# Side-chain swaps in a nanobody against FliW

The target was the flagellar assembly protein FliW from Gemmatimonas sp., possibly a single domain of it.

Target sequence: MNSIAMDAVSAHAVPDDVAIDVQFPMPLWGIPHARTYALRPASREGVWWLQSHEEPVTTFVLADPFVVEPSYAIDLGEKEKASLRATSADDVIALVILTLPAGPVQPVTGNFRAPVVINLRAGLGLQVVNRDESQHLTRPVSLGAYPLRHDGMAAPATDG

Starting nanobody, numbered sequentially rather than by an antibody scheme: QVQLVESGGGLVQAGGSLRLSCAASGYTFSITNMGWFRQAPGKEREGVAAMLLVIGYPLYADSVKGRFTISRDKGKNTVYLQMDSLKPEDTATYYCAARTSSDKDYGYTQWGQGTQVTVSS

The predicted pose of the binder on its target:
């Protein structure tokens, strides 16, 4: 499933907000050497940075698919629930990994087929395949669709 | 609704450097991308560099990677293009451009008037 592996990005714009630690019992696809990540909010609600603690530092941008597709849903099997220590859908969030374009005019895309599912309370994450076969590995995503976080990037907030 | 003003163009010898600025005003909180395009006489306009402002991520055309650097001021709606190791083929009118949150297409809809960059051999 190499086509669903995601490009790492530089973390230069990562905010100073408190990170949530997330452990991956199975590594993210294509990143076999990293199991522990920091999850940090980006400047827009529903957009997150996910950055490995292990070297080489690998950084992803994640986005909440519900913002751009309100019908987006994922079902977890019993092994997946066990891996996430989840008992109900309310225990987890699903985030899609974004691929940043190689040049200035191409769109950002997201992997809606293989989201990262996170139990924030337990600090556990797992990349799963969405059973909805209509979901795509590469779907254009407008980051402008995500609302500004009140204290976010304009977060002139910390210092103006 | 958004006004973009470029500055910093000029004449420079090959191997030299210039720094372009683009200041945005008006309805600036809607801007999601700011970038630079260029057009030489007789050629089509091409993308040079862009900043995905939502995540602060720079993007570059292959022809300028390693030579040009896009950046932004903390807390301001200004982006810069540092152009080093300039070549005569970089001669063009450089346009600042922006994409806003209301744009459904992935194209740039807001444009500055352009600033001339001329690189002499």
């Amino acid at each position: 499933m190499n086509s669903i592996a995601m490009d790492a990005v530089s973390a230069h714009a990562v905010p100073d907000d408190v990170a949530i630690d997330v452990q991956f019992p199975m590594p993210l696809w294509g990143i076999p050497h990293a199991r522990t990540y920091a999850l940090r909010p980006a400047s827009r609600e529903g957009v997150w940075w996910l950055q490995s603690h292990e070297e080489p530092v690998t950084t992803f941008v994640l986005a909440d698919p519900f913002v751009v597709e309100p019908s987006y849903a994922i079902d977890l099997g019993e092994k997946e629930k066990a891996s996430l220590r989840a008992t109900s859908a309310d225990d987890v969030i699903a985030l899609v990994i974004l691929t940043l374009p190689a040049g200035p005019v191409q769109p950002v895309t997201g992997n809606f087929r293989a989201p990262v599912v996170i139990n924030l309370r337990a600090g556990l994450g797992l990349q799963v395949v969405n059973r909805d076969e209509s979901q795509h590995l590469t779907r254009p995503v407008s980051l402008g669709a995500y609302p500004l976080r009140h204290d976010g990037m304009a977060a002139p907030a910390t210092d103006g | 609704q958004v006004q973009l003003v470029e500055s910093g163009g000029g004449l420079v010898q090959a191997g030299g450097s210039l720094r372009l600025s683009c200041a945005a005003s008006g309805y600036t909180f809607s801007i999601t991308n700011m970038g630079w395009f260029r057009q030489a006489p007789g050629k089509e306009r091409e993308g040079v560099a862009a900043m995905l402002l939502v995540i602060g991520y720079p993007l570059y055309a292959d022809s300028v990677k390693g030579r040009f650097t896009i950046s932004r001021d903390k807390g301001k709606n200004t982006v810069y293009l540092q152009m080093d190791s300039l070549k005569p083929e970089d001669t063009a009118t450089y346009y600042c451009a922006a994409r806003t949150s209301s744009d459904k297409d992935y194209g740039y809809t807001q444009w500055g008037q352009g600033t001339q960059v001329t690189v002499s051999s």

All structures and binding outcomes here were computed, not measured.

## Isoleucine 55 to threonine, leucine 59 to tyrosine, aspartate 103 to glycine

For this candidate, with two swaps in the binder's CDR2 and one in CDR3, predicted binding was lower than for the start. Neither design had a reliable placement on the target, so contacts could not explain the difference.

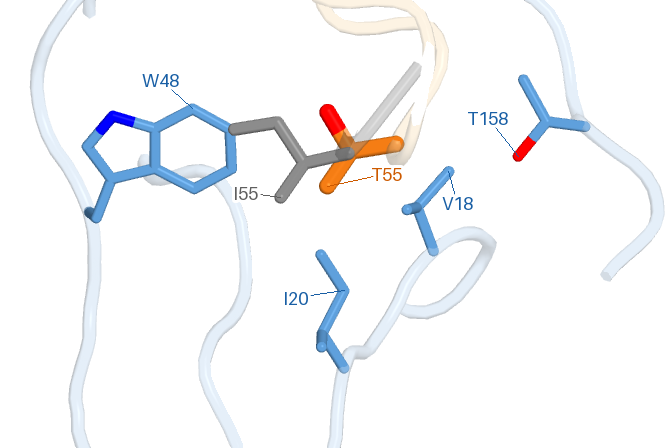
Isoleucine 55 to threonine near target Val18, Ile20 and Trp48, with the old binder laid onto the new pose (old side chain gray, new orange, target blue). Here and below, any dashes link polar atoms that lie close in one sampled model; the text goes by what most predictions agree on, which may be fewer bonds.

## Threonine 32 to tyrosine, glycine 56 to leucine, aspartate 103 to histidine

These swaps, one in each CDR, tended to worsen modelled binding. All added bulk, but the pose remained uncertain and none could be singled out.

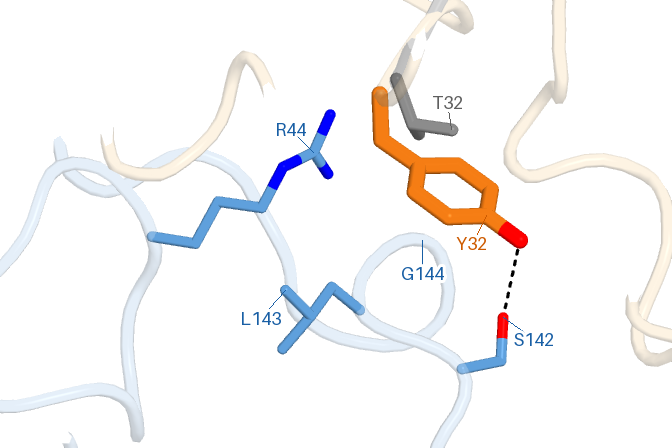
Threonine 32 to tyrosine, with target Arg44, Ser142, Leu143 and Gly144.

## Isoleucine 31 to glutamate

With this CDR1 swap, predicted affinity fell. A hydrophobic side chain became charged, but there was no dependable pose in which to judge its surroundings.

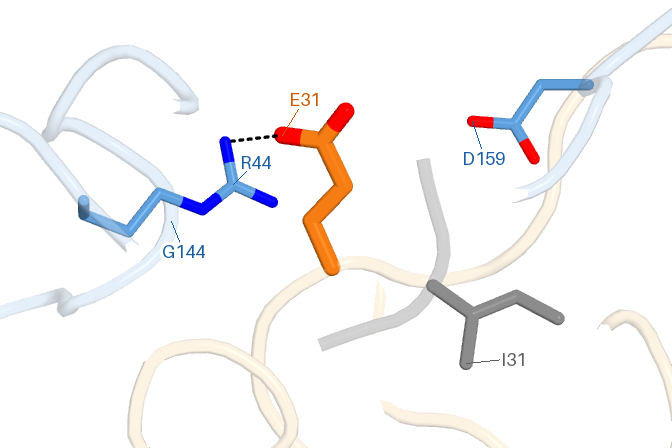
Isoleucine 31 to glutamate, with target Arg44, Gly144 and Asp159.

## Glycine 107 to glutamate

In the model, this CDR3 swap made the binder superior to the start, and it was carried forward. The binder now had an interpretable pose, although its Glu107 made no lasting contact with the target. Replacing a flexible glycine may have helped indirectly by restricting the loop.

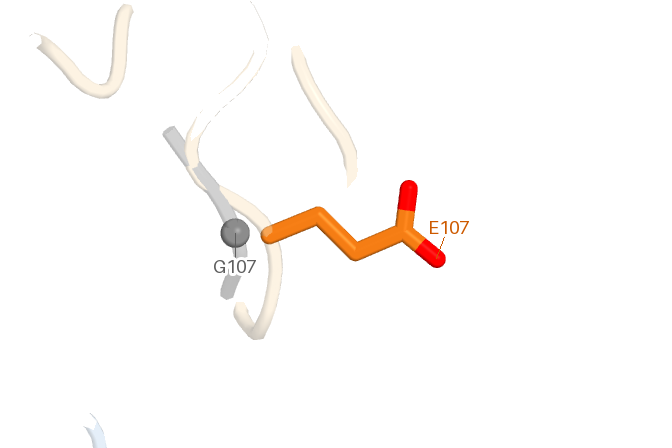
Glycine 107 to glutamate, with no target residue near enough to draw.

## Threonine 32 to alanine

The binder was changed at CDR1 position 32, and a predicted gain in binding followed. The swap was kept.

Threonine had rested against target Gly144, whereas alanine only grazed Ser142 and Gly144. Elsewhere, binder Arg99 gained a hydrogen bond to the backbone of target Val105, and binder Asp105 lost contact with target Ser142. A smaller side chain may have let the loops settle better.

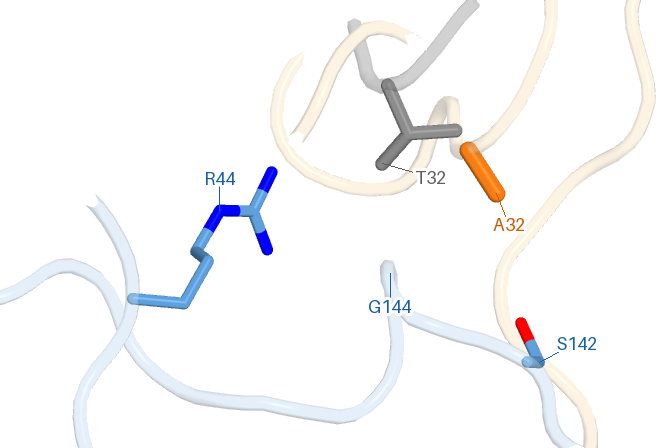
Threonine 32 to alanine, with target Arg44, Ser142 and Gly144.

## Isoleucine 55 to methionine, aspartate 103 to serine

After these swaps, predicted affinity was much lower than for the best design so far. Binder Ile55 had nestled against a hydrophobic patch of target Trp49, Val61, Leu100 and Leu143, while binder Asp103 had no stable partner. The candidate could not be placed reliably. Disturbance of the patch was plausible, but the pair did not isolate it.

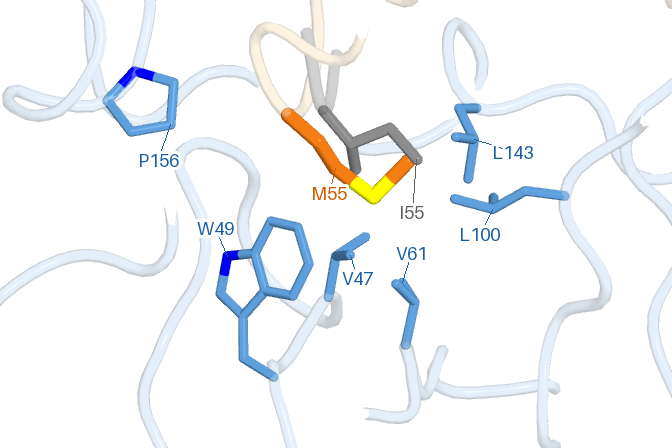
Isoleucine 55 to methionine, with target Trp49, Val61, Leu100 and Leu143.

## Phenylalanine 29 to serine, leucine 53 to isoleucine

For this pair, computed binding was higher, and both swaps were retained. In CDR1, Phe29 had only brushed target Arg44. Ser29 hydrogen-bonded to that arginine through its backbone and lay against target Leu148, perhaps because losing the ring allowed a closer approach. CDR2 position 53 had no persistent contact before or after, though an indirect contribution remained possible.

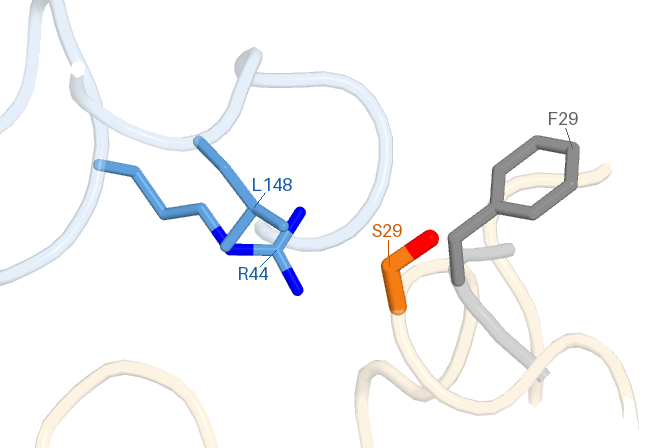
Phenylalanine 29 to serine, with target Arg44 and Leu148.

## Arginine 99 to isoleucine

This CDR3 swap left predicted binding about the same and was not adopted. Isoleucine could not reproduce arginine's hydrogen bond to the backbone of target Val105 and found no steady replacement contact. That bond therefore seemed dispensable in this design.

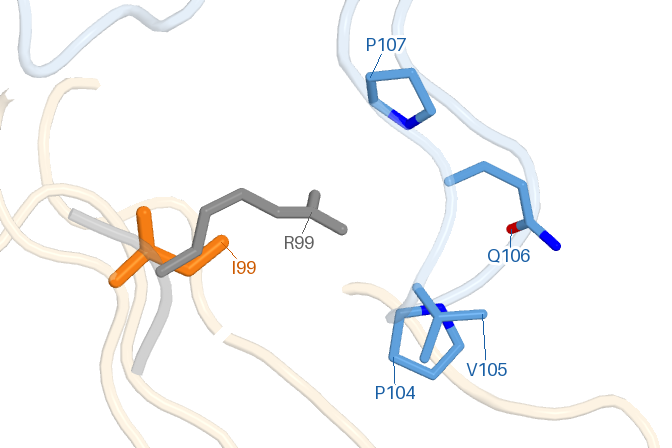
Arginine 99 to isoleucine, with target Pro104, Val105, Gln106 and Pro107.

## Isoleucine 55 to methionine

With this CDR2 swap alone, predicted affinity fell sharply. Isoleucine had contacted target Trp49, Val61 and Leu100; methionine kept the first two and traded Leu100 for Leu143. The longer, more flexible chain may have fitted poorly with the loops as they then stood, though the contact change was modest for such a loss.

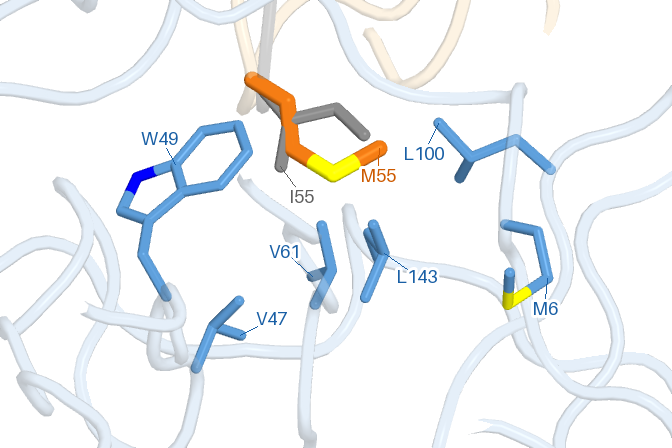
Isoleucine 55 to methionine, with target Trp49, Val61, Leu100 and Leu143.

## Asparagine 33 to threonine, glycine 56 to aspartate

In predicted binding, these swaps made the candidate superior to the best design so far, which it replaced. CDR1 position 33 gave up a faint contact with target Pro104. In CDR2, Asp56 lightly touched target His12 and Ala13, where glycine had had no regular partner.

Binder Ile31 also gained a backbone hydrogen bond to target Arg44. Better seating of CDR1 may have contributed, but neither swap could be credited alone.

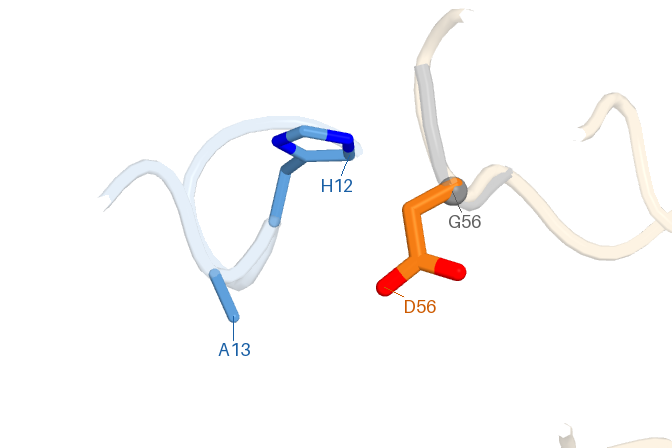
Glycine 56 to aspartate, with target His12 and Ala13.

## Leucine 59 to aspartate, arginine 99 to phenylalanine

The binder was changed in CDR2 and CDR3, and a severe predicted impairment followed. Binder Leu59 had covered target Pro101, Gly103 and Pro104, and binder Arg99 had bonded to the target's Val105 backbone. No trustworthy pose remained. A carboxylate would suit that proline-rich surface poorly, although the new phenylalanine could also have been responsible.

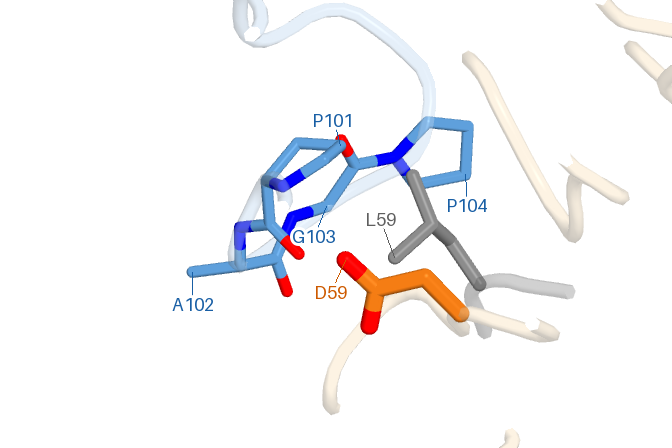
Leucine 59 to aspartate, with target Pro101, Ala102, Gly103 and Pro104.

## Valine 54 to methionine, serine 101 to tyrosine

After these swaps, computed affinity was far lower. In CDR2, Val54 had sat against target Arg44 and Leu143, with a backbone hydrogen bond to target Ser43. In CDR3, Ser101 had lain on target Gly144. The pose became uncertain, possibly because one or both larger side chains crowded these close contacts.

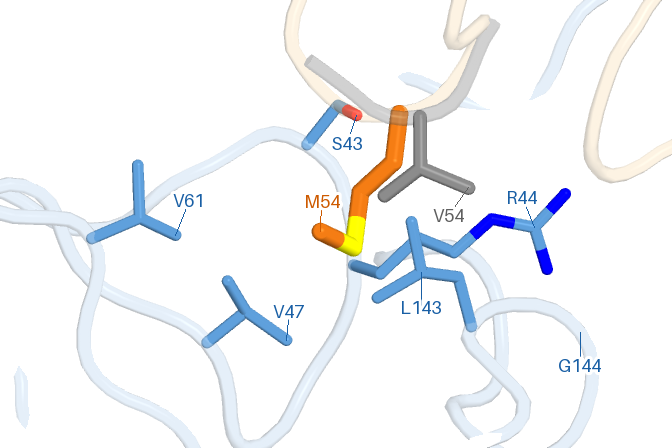
Valine 54 to methionine, with target Ser43, Arg44, Leu143 and Gly144.

## Tyrosine 108 to leucine

For this CDR3 swap, predicted binding was much lower. Tyrosine had hydrogen-bonded to the backbone of target Pro104, which leucine's side chain could not do, and the binder lost its defined placement. The hydroxyl, the ring carrying it, or both appeared to anchor the loop.

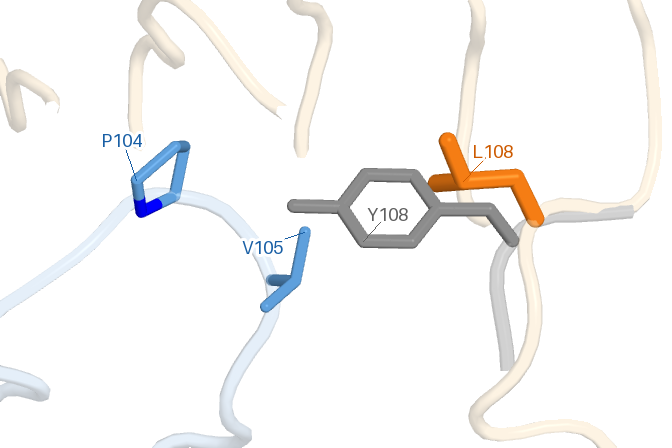
Tyrosine 108 to leucine, with target Pro104 and Val105.

## Serine 101 to glutamate, tyrosine 108 to methionine

This CDR3 pair greatly worsened modelled binding. Neither new residue held a contact, so the packing against target Gly144 and the bond to target Pro104 disappeared. The hydrogen bonds from binder Ser29 to target Arg44 and from binder Arg99 to target Val105 went too. This again suggested a need for tyrosine, although glutamate's share was unknown.

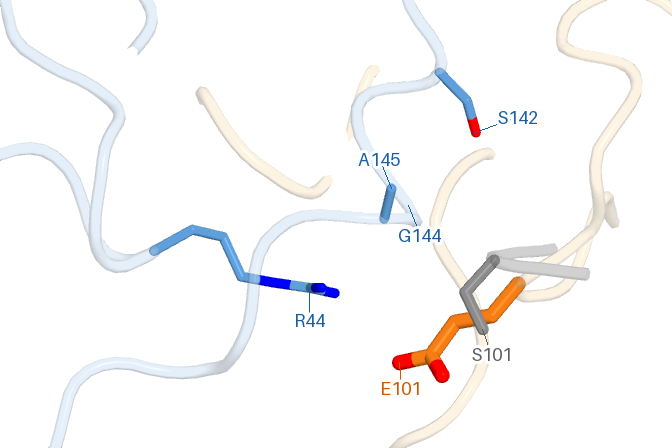
Serine 101 to glutamate, with target Arg44, Ser142, Gly144 and Ala145.

## Alanine 50 to leucine, valine 54 to isoleucine

With these CDR2 swaps, predicted affinity fell steeply. Binder Ala50 had fitted against target Pro104, and binder Val54 against target Arg44 and Leu143. Enlarging both left no credible pose, consistent with limited room at one or both sites.

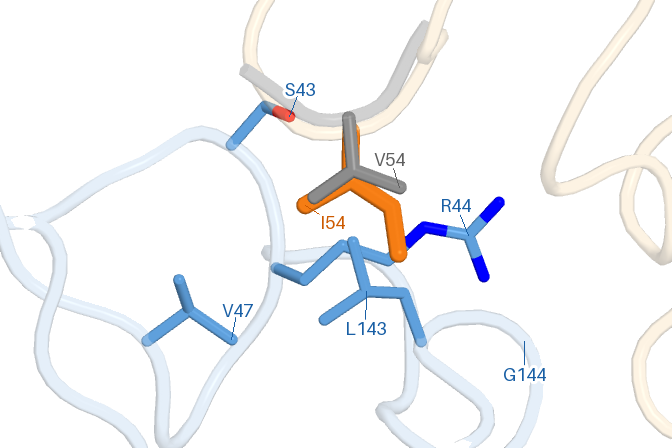
Valine 54 to isoleucine, with target Ser43, Arg44, Leu143 and Gly144.

## Valine 54 to isoleucine

Alone, this swap made the binder inferior to the best design so far in predicted binding. Isoleucine preserved the backbone bond to target Ser43 and the packing on target Arg44 and Leu143, so the contacts did not explain the decline. The extra carbon may have strained a snug fit. The drop was smaller than in the preceding pair, suggesting that binder Leu50 had added its own cost.

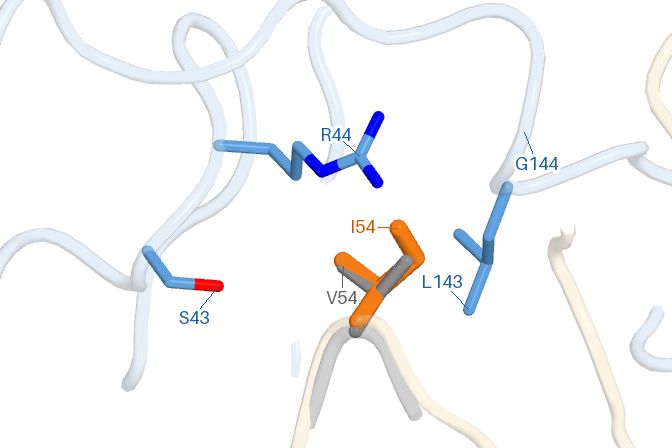
Valine 54 to isoleucine, with target Ser43, Arg44, Leu143 and Gly144.

## Isoleucine 55 to methionine, aspartate 103 to serine, tyrosine 106 to glycine

The binder was changed once in CDR2 and twice in CDR3. Predicted binding improved, and all three swaps were kept.

Met55 retained target Trp49 and Leu100 and exchanged Val61 for Leu143. Binder position 103 still just reached target Ser142, while Gly106 only skimmed target Pro107 and Pro140, which tyrosine had pressed against.

Binder Ala32 now packed against target Ser142 and Leu143, and binder Ser29 against target Leu148. Binder Phe37 and Ser101 lost their contacts with target Val105 and Gly144 respectively, and binder Val54 lost its bond to target Ser43.

Removing the tyrosine ring may have let the binder reseat and accommodate methionine. However, other positions had changed since the earlier methionine candidates, so no swap was isolated.

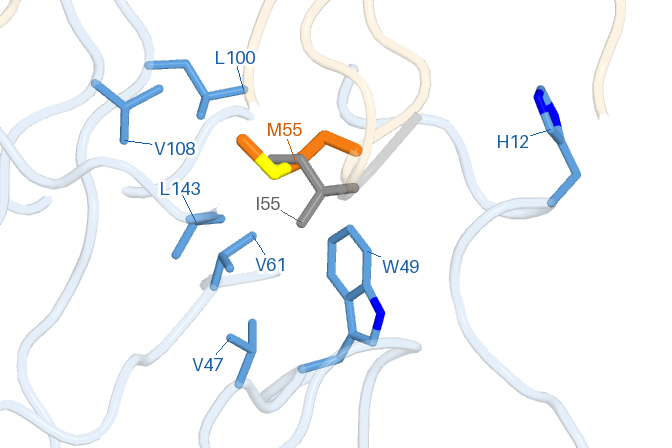
Isoleucine 55 to methionine, with target Trp49, Val61, Leu100 and Leu143.

## Arginine 99 to proline

After this CDR3 swap, predicted affinity was much lower. Arginine had bonded to the backbone of target Val105 and lain along target Pro107; proline did neither, and the pose moved.

Binder Phe37 and Val54 recovered their earlier contacts. However, binder Ser29 left target Leu148, and binder Ala32 and Thr100 lost their packing and backbone bond, respectively, with target Ser142. Since isoleucine had been tolerated earlier, proline's backbone constraint may have mattered more than the missing arginine.

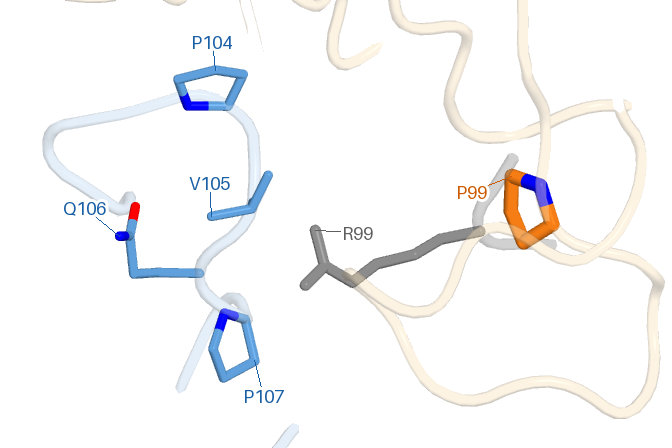
Arginine 99 to proline, with target Pro104, Val105, Gln106 and Pro107.

## The best design and what FliW favored

The best design overall was the candidate that introduced Met55, Ser103 and Gly106, on top of Ser29, Ala32, Thr33, Ile53, Asp56 and Glu107. It had a confidently modelled interface and far better predicted binding than the start.

Final sequence: QVQLVESGGGLVQAGGSLRLSCAASGYTSSIATMGWFRQAPGKEREGVAAMLIVMDYPLYADSVKGRFTISRDKGKNTVYLQMDSLKPEDTATYYCAARTSSSKDGEYTQWGQGTQVTVSS

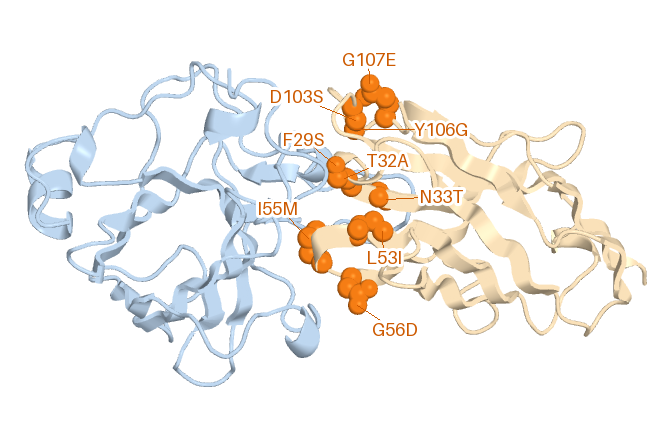
The final complex, with the target pale blue, the binder pale orange and side chains differing from the start as orange spheres.

The predictions favored a hydrophobic CDR2. Binder Leu52, Met55 and Tyr57 gathered around target Leu100, with Met55 also reaching target Trp49 and Leu143. Binder Val54 fitted against target Arg44 and Leu143, while binder Ala50 and Leu59 met target Pro104.

They also favored small side chains at binder positions 29, 32 and 101, beside the target's Ser142 to Leu148 stretch. The hydrogen bonds all involved backbone: binder Ser29 and Ile31 bonded to target Arg44, binder Thr100 to target Ser142, and binder Arg99 and Tyr108 to target Val105 and Pro104, respectively. Tyr108 appeared much harder to replace than Arg99.

The predictions argued against losing binder Tyr108, enlarging Val54, or placing proline at 99 or glutamate at 31. Bulk at 50 or 101 and charge at 59 were suspect, though seen only in combinations. Methionine at 55 was favored only in the final combination; in earlier designs, isoleucine was preferred.